A tryptophan sits among the charged side chains on a helical face of Cmr5, a CRISPR type III-B/RAMP module-associated protein from Cyanophyceae. This face is the target for a 120-residue nanobody. Every structure and binding effect here is computed; nothing is measured.

Target: MPWQAYALDEKARKLVKDALNGDKNIREPSKQAFKEAYKMRATVAYGLERFWGEAKRHEDSPALAKYWKATWDVLVETLEKAEVKLPKHNNVAAMADELWKLPREDQQIALAVLTQLCDCMVWWTQRYKNDAK

Starting binder: QVQLQESGGGLVQPGGSLRLSCAASGSISRVIMMGWYRQTPGNQRELVATINPNGFAMYADSLKGRFTISRENAENTVYLQMNSLKPEDTAIYYCKYIEYLRDGDADDYWGQGTQVTVSS

Predicted starting complex, target first:
Amino acid sequence: MPWQAYALDEKARKLVKDALNGDKNIREPSKQAFKEAYKMRATVAYGLERFWGEAKRHEDSPALAKYWKATWDVLVETLEKAEVKLPKHNNVAAMADELWKLPREDQQIALAVLTQLCDCMVWWTQRYKNDAK
Amino acid sequence: QVQLQESGGGLVQPGGSLRLSCAASGSISRVIMMGWYRQTPGNQRELVATINPNGFAMYADSLKGRFTISRENAENTVYLQMNSLKPEDTAIYYCKYIEYLRDGDADDYWGQGTQVTVSS
Repeated sequence: MPWQAYALDEKARKLVKDALNGDKNIREPSKQAFKEAYKMRATVAYGLERFWGEAKRHEDSPALAKYWKATWDVLVETLEKAEVKLPKHNNVAAMADELWKLPREDQQIALAVLTQLCDCMVWWTQRYKNDAK
Repeated sequence: QVQLQESGGGLVQPGGSLRLSCAASGSISRVIMMGWYRQTPGNQRELVATINPNGFAMYADSLKGRFTISRENAENTVYLQMNSLKPEDTAIYYCKYIEYLRDGDADDYWGQGTQVTVSS
């Protein structure tokens, strides 16, 4: 399986574990991290731009913004191994334009990888949610 | 609302096989995970296997490839094929679905459980 060659399961485990250890100033950060993994999995249906933009939406919650950005960064790193290069911008309009300019097959590969990464993250969320109870 | 019914449990000898079924009624369009857990007396429920809407399956490491989760597209049914069963696999097996709502909220749906007993 091509996605196992990119260690998505191991990367997903680290992403979820780091989110569960989040900002000490946020009451019950592990509970919010559980919700965000589900939201990430649901958000892949709306495409790369929507997913990337969620970190911006969470500016008032640095731990959540960090979780979304760390997940995106794993996608970028993984896609580099598949020779798919995602754009890098801080500006929302510029990022949207560049993502739309990607070749269709690159967009499809990126979404497939992101979806599988998020599926692995749901698995580890369920695993750690069960252990935390 | 999603309602889940497990079936296929029973008594089996070590080395035997069982196939568990989890039939879902109601809409599953917002389901983001389908899976199996098991529970022994005095312990928390243990995650066994999941299958996601795209057919991607994951398994607990302790199963050593003995179990296979699958789904039937037309029947809203998820299966757990259990091979090379050991006494340690004796447990109540529950299916679980996660339905995503919005803004990170999700509902967990559990079946009532089906007993698997591996004993000579």

Numbering is sequential along each chain, without an antibody scheme. Initially, the binder's CDR2 loop covers target W123 and D119, while CDR3 surrounds target Y38 and reaches nearby lysines. Each candidate modifies the current lead, the best design so far.

## Candidate 1

Binder D105 forms a salt bridge with target K35; binder Y59 and G104 only graze the target. Does the Y59V/G104R/D105L variant outperform the starting binder?

Result: No, it is predicted to underperform. No reliable pose emerges. Removing an acid and adding arginine near target lysines plausibly spoils the charge match.

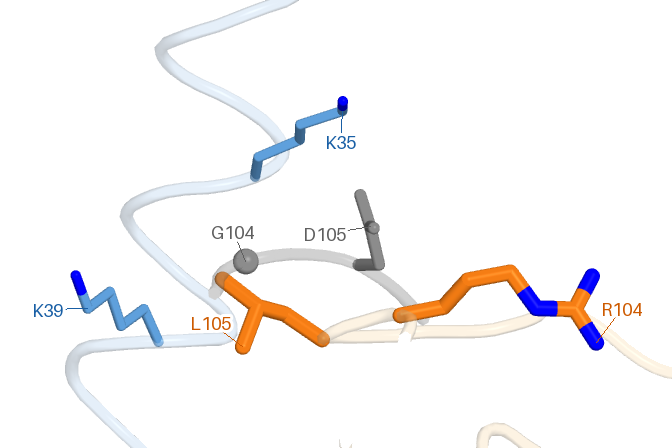
D105L and G104R laid onto the earlier pose near target K35 and K39, with old side chains gray, new ones orange and target residues blue. Each close-up shows one of several predicted models, with close polar atoms joined by dashes; the text follows the consensus of the predictions, so the two can differ.

## Candidate 2

Binder R102 has no stable contact, and binder D108 pairs with target K129. Is R102E/D108E neutral for binding?

Result: No, it is predicted to be highly beneficial and becomes the current lead. Binder E108 keeps the pairing, and binder D103 gains a salt bridge to target K39. A more negative loop may suit these lysines, though neither edit is tested alone.

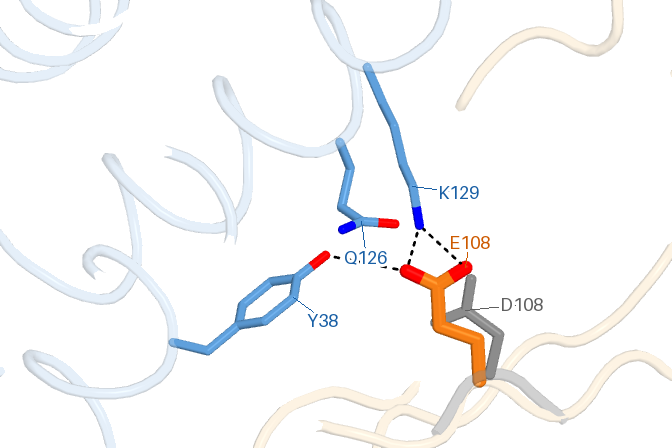
D108E beside target Y38, Q126 and K129.

## Candidate 3

Binder N52 hydrogen-bonds to target D119, and binder D105 pairs with target K35. Does N52R/D105E help, hurt or make no difference?

Result: It hurts predicted binding badly, leaving the pose uncertain. Arginine may be too bulky here despite its complementary charge, or the longer glutamate may fit poorly.

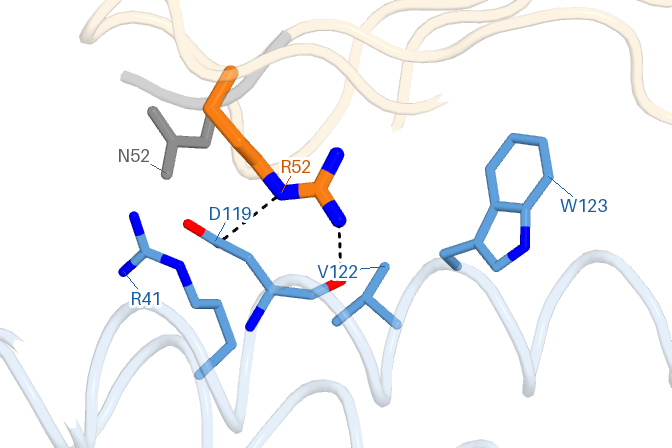
N52R amid target R41, D119, V122 and W123.

## Candidate 4

Binder Y100 rests against target Y38, K39 and A42, while binder D105 engages target K35. Is Y100K/D105Y an improvement or a regression?

Result: A large predicted regression, without a dependable pose. Adding positive charge and removing negative charge probably disfavors this lysine-rich patch.

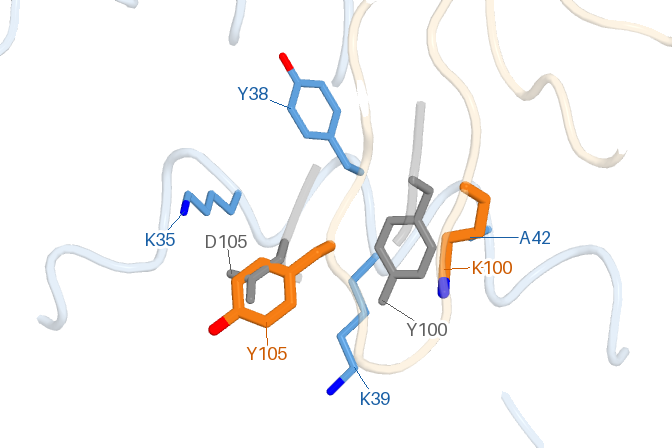
Y100K and D105Y with target K35, Y38, K39 and A42.

## Candidate 5

Binder T50 lies against target W123, and binder D105 pairs with target K35. How does T50S/D105G compare with the current lead?

Result: It is expected to underperform. Binder S50 still meets the tryptophan, but G105 holds no contact and binder D103 loses target K39. The missing salt bridges are the likelier cause.

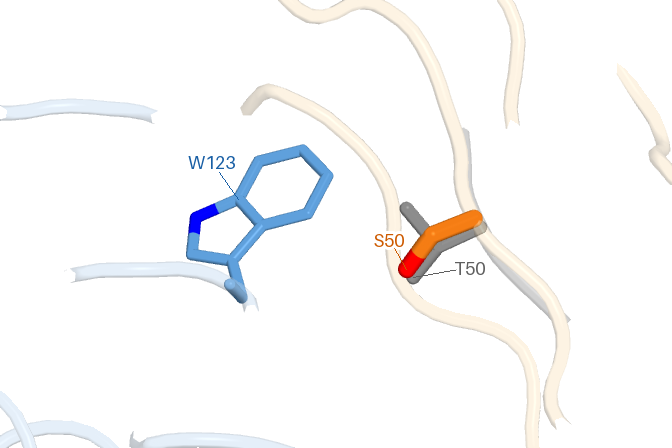
T50S beside target W123.

## Candidate 6

Binder F56 covers target Q116, D119 and C120; binder E108 pairs with target K129. What is the impact of F56R/E108D on binding?

Result: Negative, as modelled. Binder R56 retains only target Q116, while binder D108 keeps its salt bridge. Among other shifts, binder R30 gains a hydrogen bond to target Y46 and binder D103 loses target K39. Reduced aromatic packing may contribute.

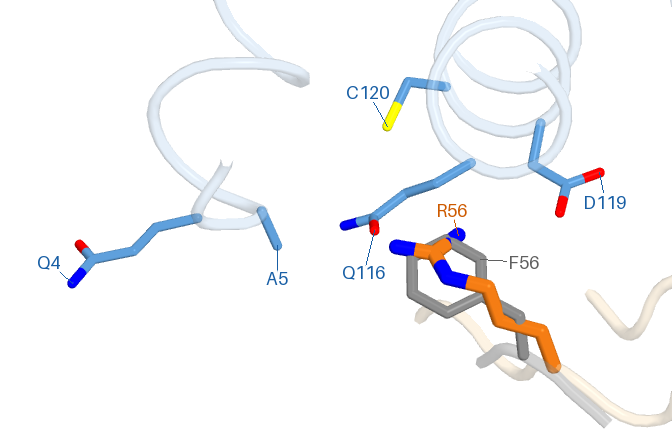
F56R near target Q116, D119 and C120.

## Candidate 7

Binder I98 touches target Y38 and Q126; binder Y100 touches target Y38, K39 and A42. Does I98L/Y100N outperform the current lead?

Result: No, its predicted binding is far worse, and no trustworthy pose appears. Small, polar asparagine may be unable to replace the tyrosine's packing.

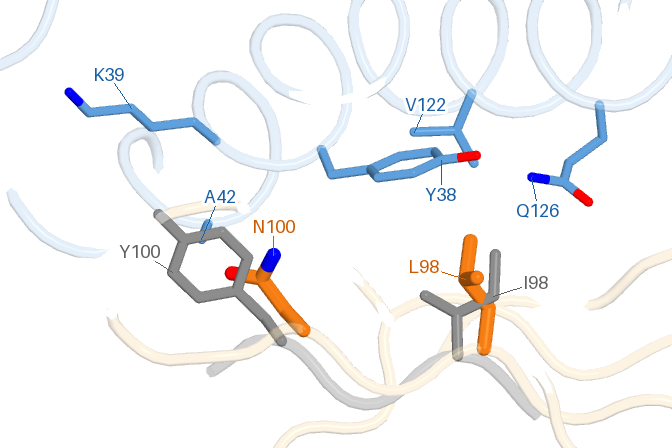
I98L and Y100N with target Y38, K39, A42 and Q126.

## Candidate 8

Binder N52 hydrogen-bonds to target D119, and binder I98 contacts target Y38 and Q126. Is N52S/I98L a neutral change?

Result: No, it brings a large predicted benefit and is carried forward. Binder S52 keeps the hydrogen bond, while L98 retains only target Y38. Binder P53 now leans on target R41, and binder N54 hydrogen-bonds to that arginine. Smaller serine may let CDR2 settle closer. Since I98L is tolerated here, Y100N looks the likelier culprit in candidate 7.

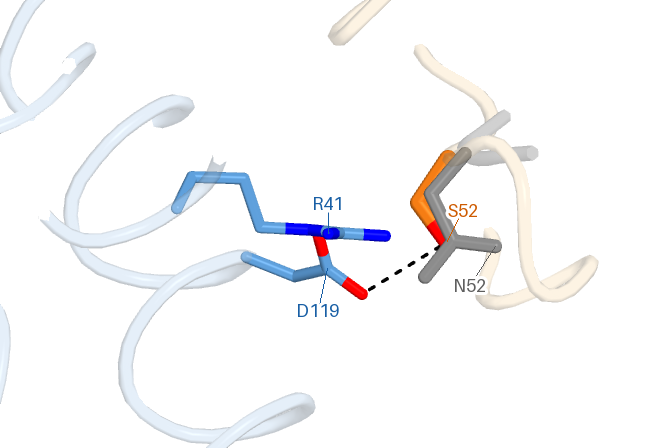
N52S near target R41 and D119.

## Candidate 9

Binder S52, P53 and L98 contact target D119, R41 and Y38, respectively. Is S52D/P53I/L98F helpful, harmful or neutral?

Result: Very harmful in the prediction, with no settled pose. The new aspartate may repel target D119, although losing proline or enlarging binder position 98 could also matter.

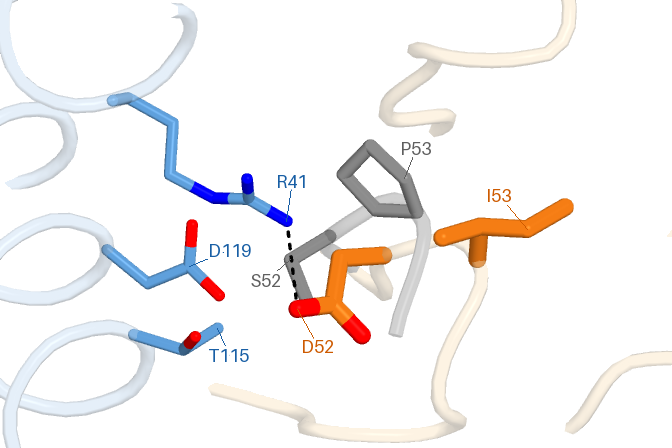
S52D and P53I with target R41, T115 and D119.

## Candidate 10

Binder F56 covers target Q116, D119 and C120; binder L98 and A106 touch target Y38. Is F56W/L98G/A106T an improvement or a regression?

Result: A predicted regression. Binder W56 misses target C120, binder G98 only brushes target Y38, and binder N54 releases target R41. These losses apparently outweigh gains such as binder T106 reaching target K35.

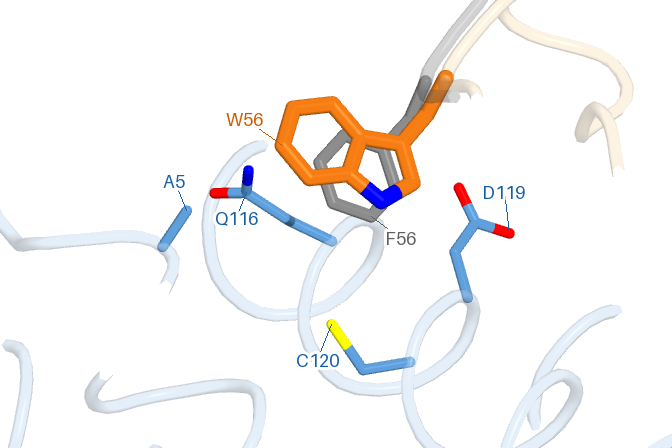
F56W beside target A5, Q116, D119 and C120.

## Candidate 11

Binder T50 touches target W123, binder N54 hydrogen-bonds to target R41, and binder Y100 meets target Y38, K39 and A42. How does T50D/N54E/Y100I compare with the current lead?

Result: It is expected to outperform it, and takes its place. Binder D50 keeps its packing and adds a hydrogen bond to target Q126. Binder E54 forms a salt bridge with target R41, though it approaches the target's negative D119. Binder I100 fits against target Y38 and R41, and binder E102 hydrogen-bonds to target Y46. Together these may outweigh the losses, including binder Y37's hydrogen bond to target Q126.

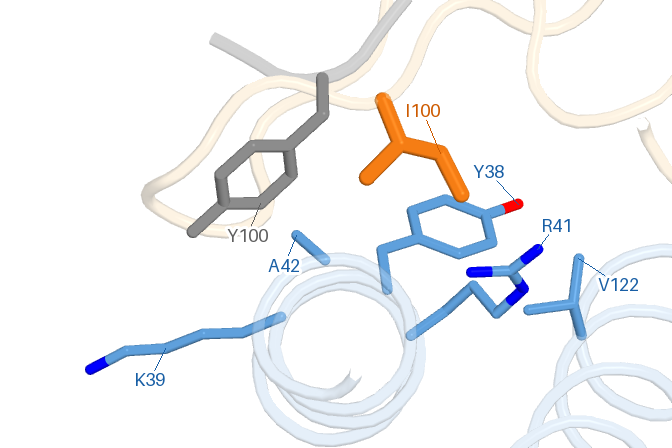
Y100I amid target Y38, K39, R41 and A42.

## Candidate 12

Binder E54 and D105 form salt bridges with target R41 and K35, respectively. How does E54T/D105R affect binding?

Result: Very negatively, by prediction. The pose shifts: binder T54 hydrogen-bonds to target D9, binder R105 finds no lasting partner, and hydrogen bonds to target D119 and N130 disappear. Losing the salt bridges may unanchor both loops.

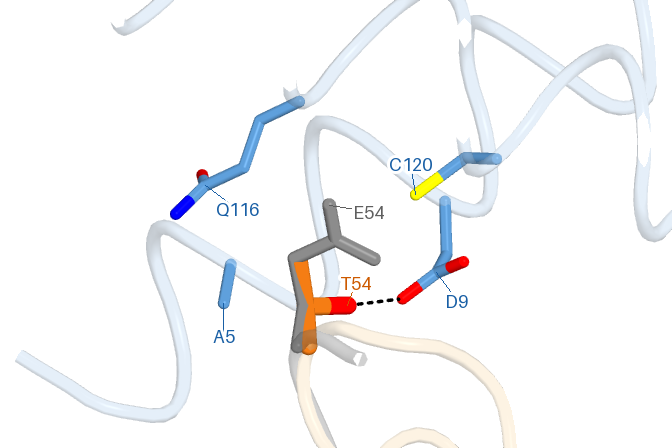
E54T near target A5, D9 and Q116, with the old binder laid onto the new pose.

## Candidate 13

Binder D50 touches target W123 and hydrogen-bonds to target Q126; binder Y59 and G104 merely skim the surface. Does D50I/Y59Q/G104F outperform the current lead?

Result: No, it is predicted to fall far behind. Binder I50 keeps the packing without the hydrogen bond, Q59 stays peripheral, and F104 meets target K39. Binder Y37 regains target Q126, but binder E102 loses its hydrogen bond to target Y46. These mixed changes do not readily explain so large a drop.

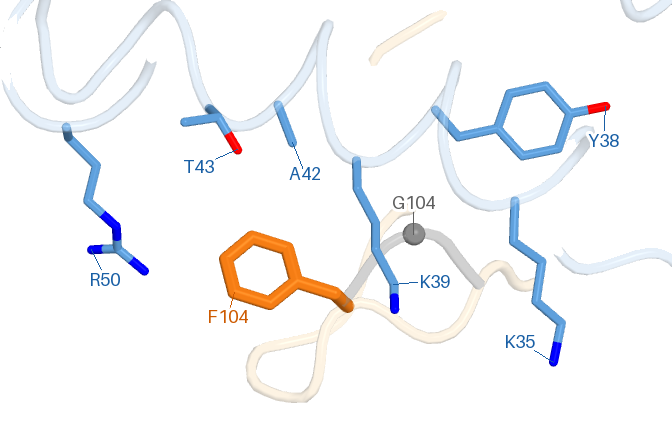
G104F near target K35, Y38 and K39.

## Candidate 14

Binder L98 contacts target Y38 and Q126; binder I100 contacts target Y38 and R41. Is L98I/I100P neutral for binding?

Result: No, it is computed to be detrimental. Binder I98 keeps the same partners, but P100 touches only target A42. Proline probably sacrifices packing and may constrain the loop.

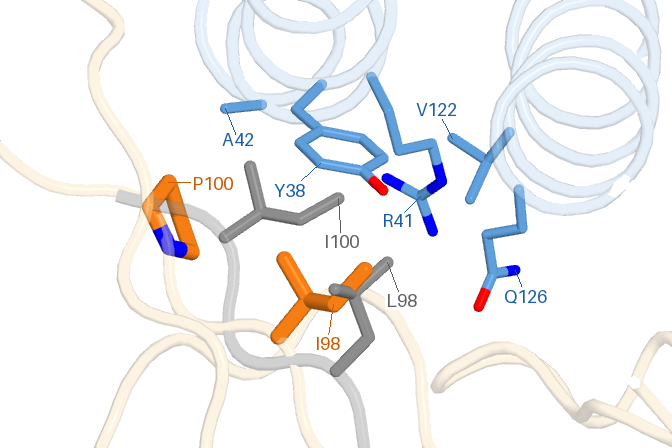
L98I and I100P with target Y38, R41, A42 and Q126.

## Candidate 15

Binder L101 grazes target A42, and binder D105 pairs with target K35. Does L101V/D105I help, hurt or make no difference?

Result: It hurts predicted binding. Neither new side chain holds a contact, binder I100 trades target R41 for A42, and binder E102 leaves target Y46. The lost salt bridge may have helped position CDR3.

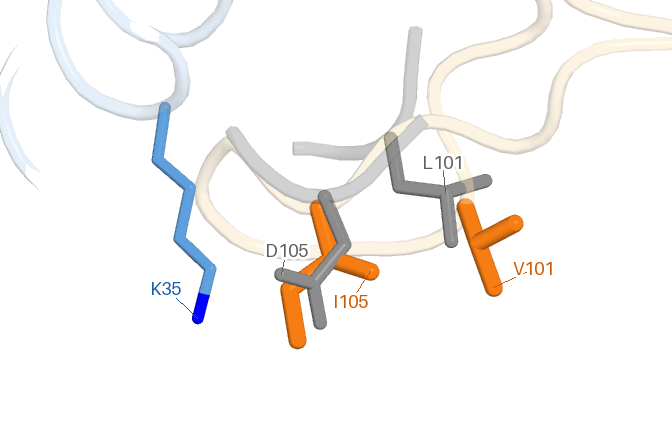
D105I and L101V with target K35.

## What the predictions favor

Candidate 11 is the best overall, with predicted binding far better than the start. It carries T50D, N52S, N54E, I98L, Y100I, R102E and D108E.

Final binder: QVQLQESGGGLVQPGGSLRLSCAASGSISRVIMMGWYRQTPGNQRELVADISPEGFAMYADSLKGRFTISRENAENTVYLQMNSLKPEDTAIYYCKYLEILEDGDADEYWGQGTQVTVSS

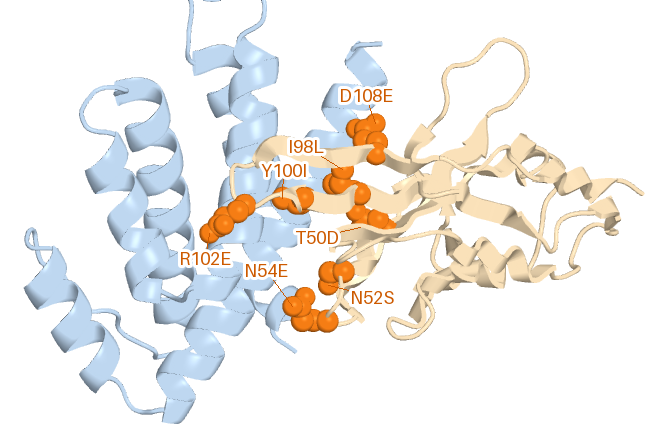
The final complex, with the target pale blue, the binder pale orange and side chains that differ from the start as orange spheres.

The predictions favor binder acids facing the target's positive charges: E54, D105 and E108 opposite target R41, K35 and K129, respectively. They also favor hydrophobic packing, with binder L98, I100 and A106 around target Y38, and binder F56 and M58 over the target's Q116-to-W123 stretch. Polar binder D50, S52 and E102 supply hydrogen bonds to target Q126, D119 and Y46, while binder framework residues Q44 and R45 hold target K133 and N130.

Because the edits come in groups, individual preferences remain inferences. Still, every candidate replacing binder D105 fares worse, even with glutamate. On the binder, the predictions also discourage bulky or acidic residues at 52, replacing phenylalanine at 56, glycine at 98, lysine, asparagine or proline at 100, and large side chains at 104.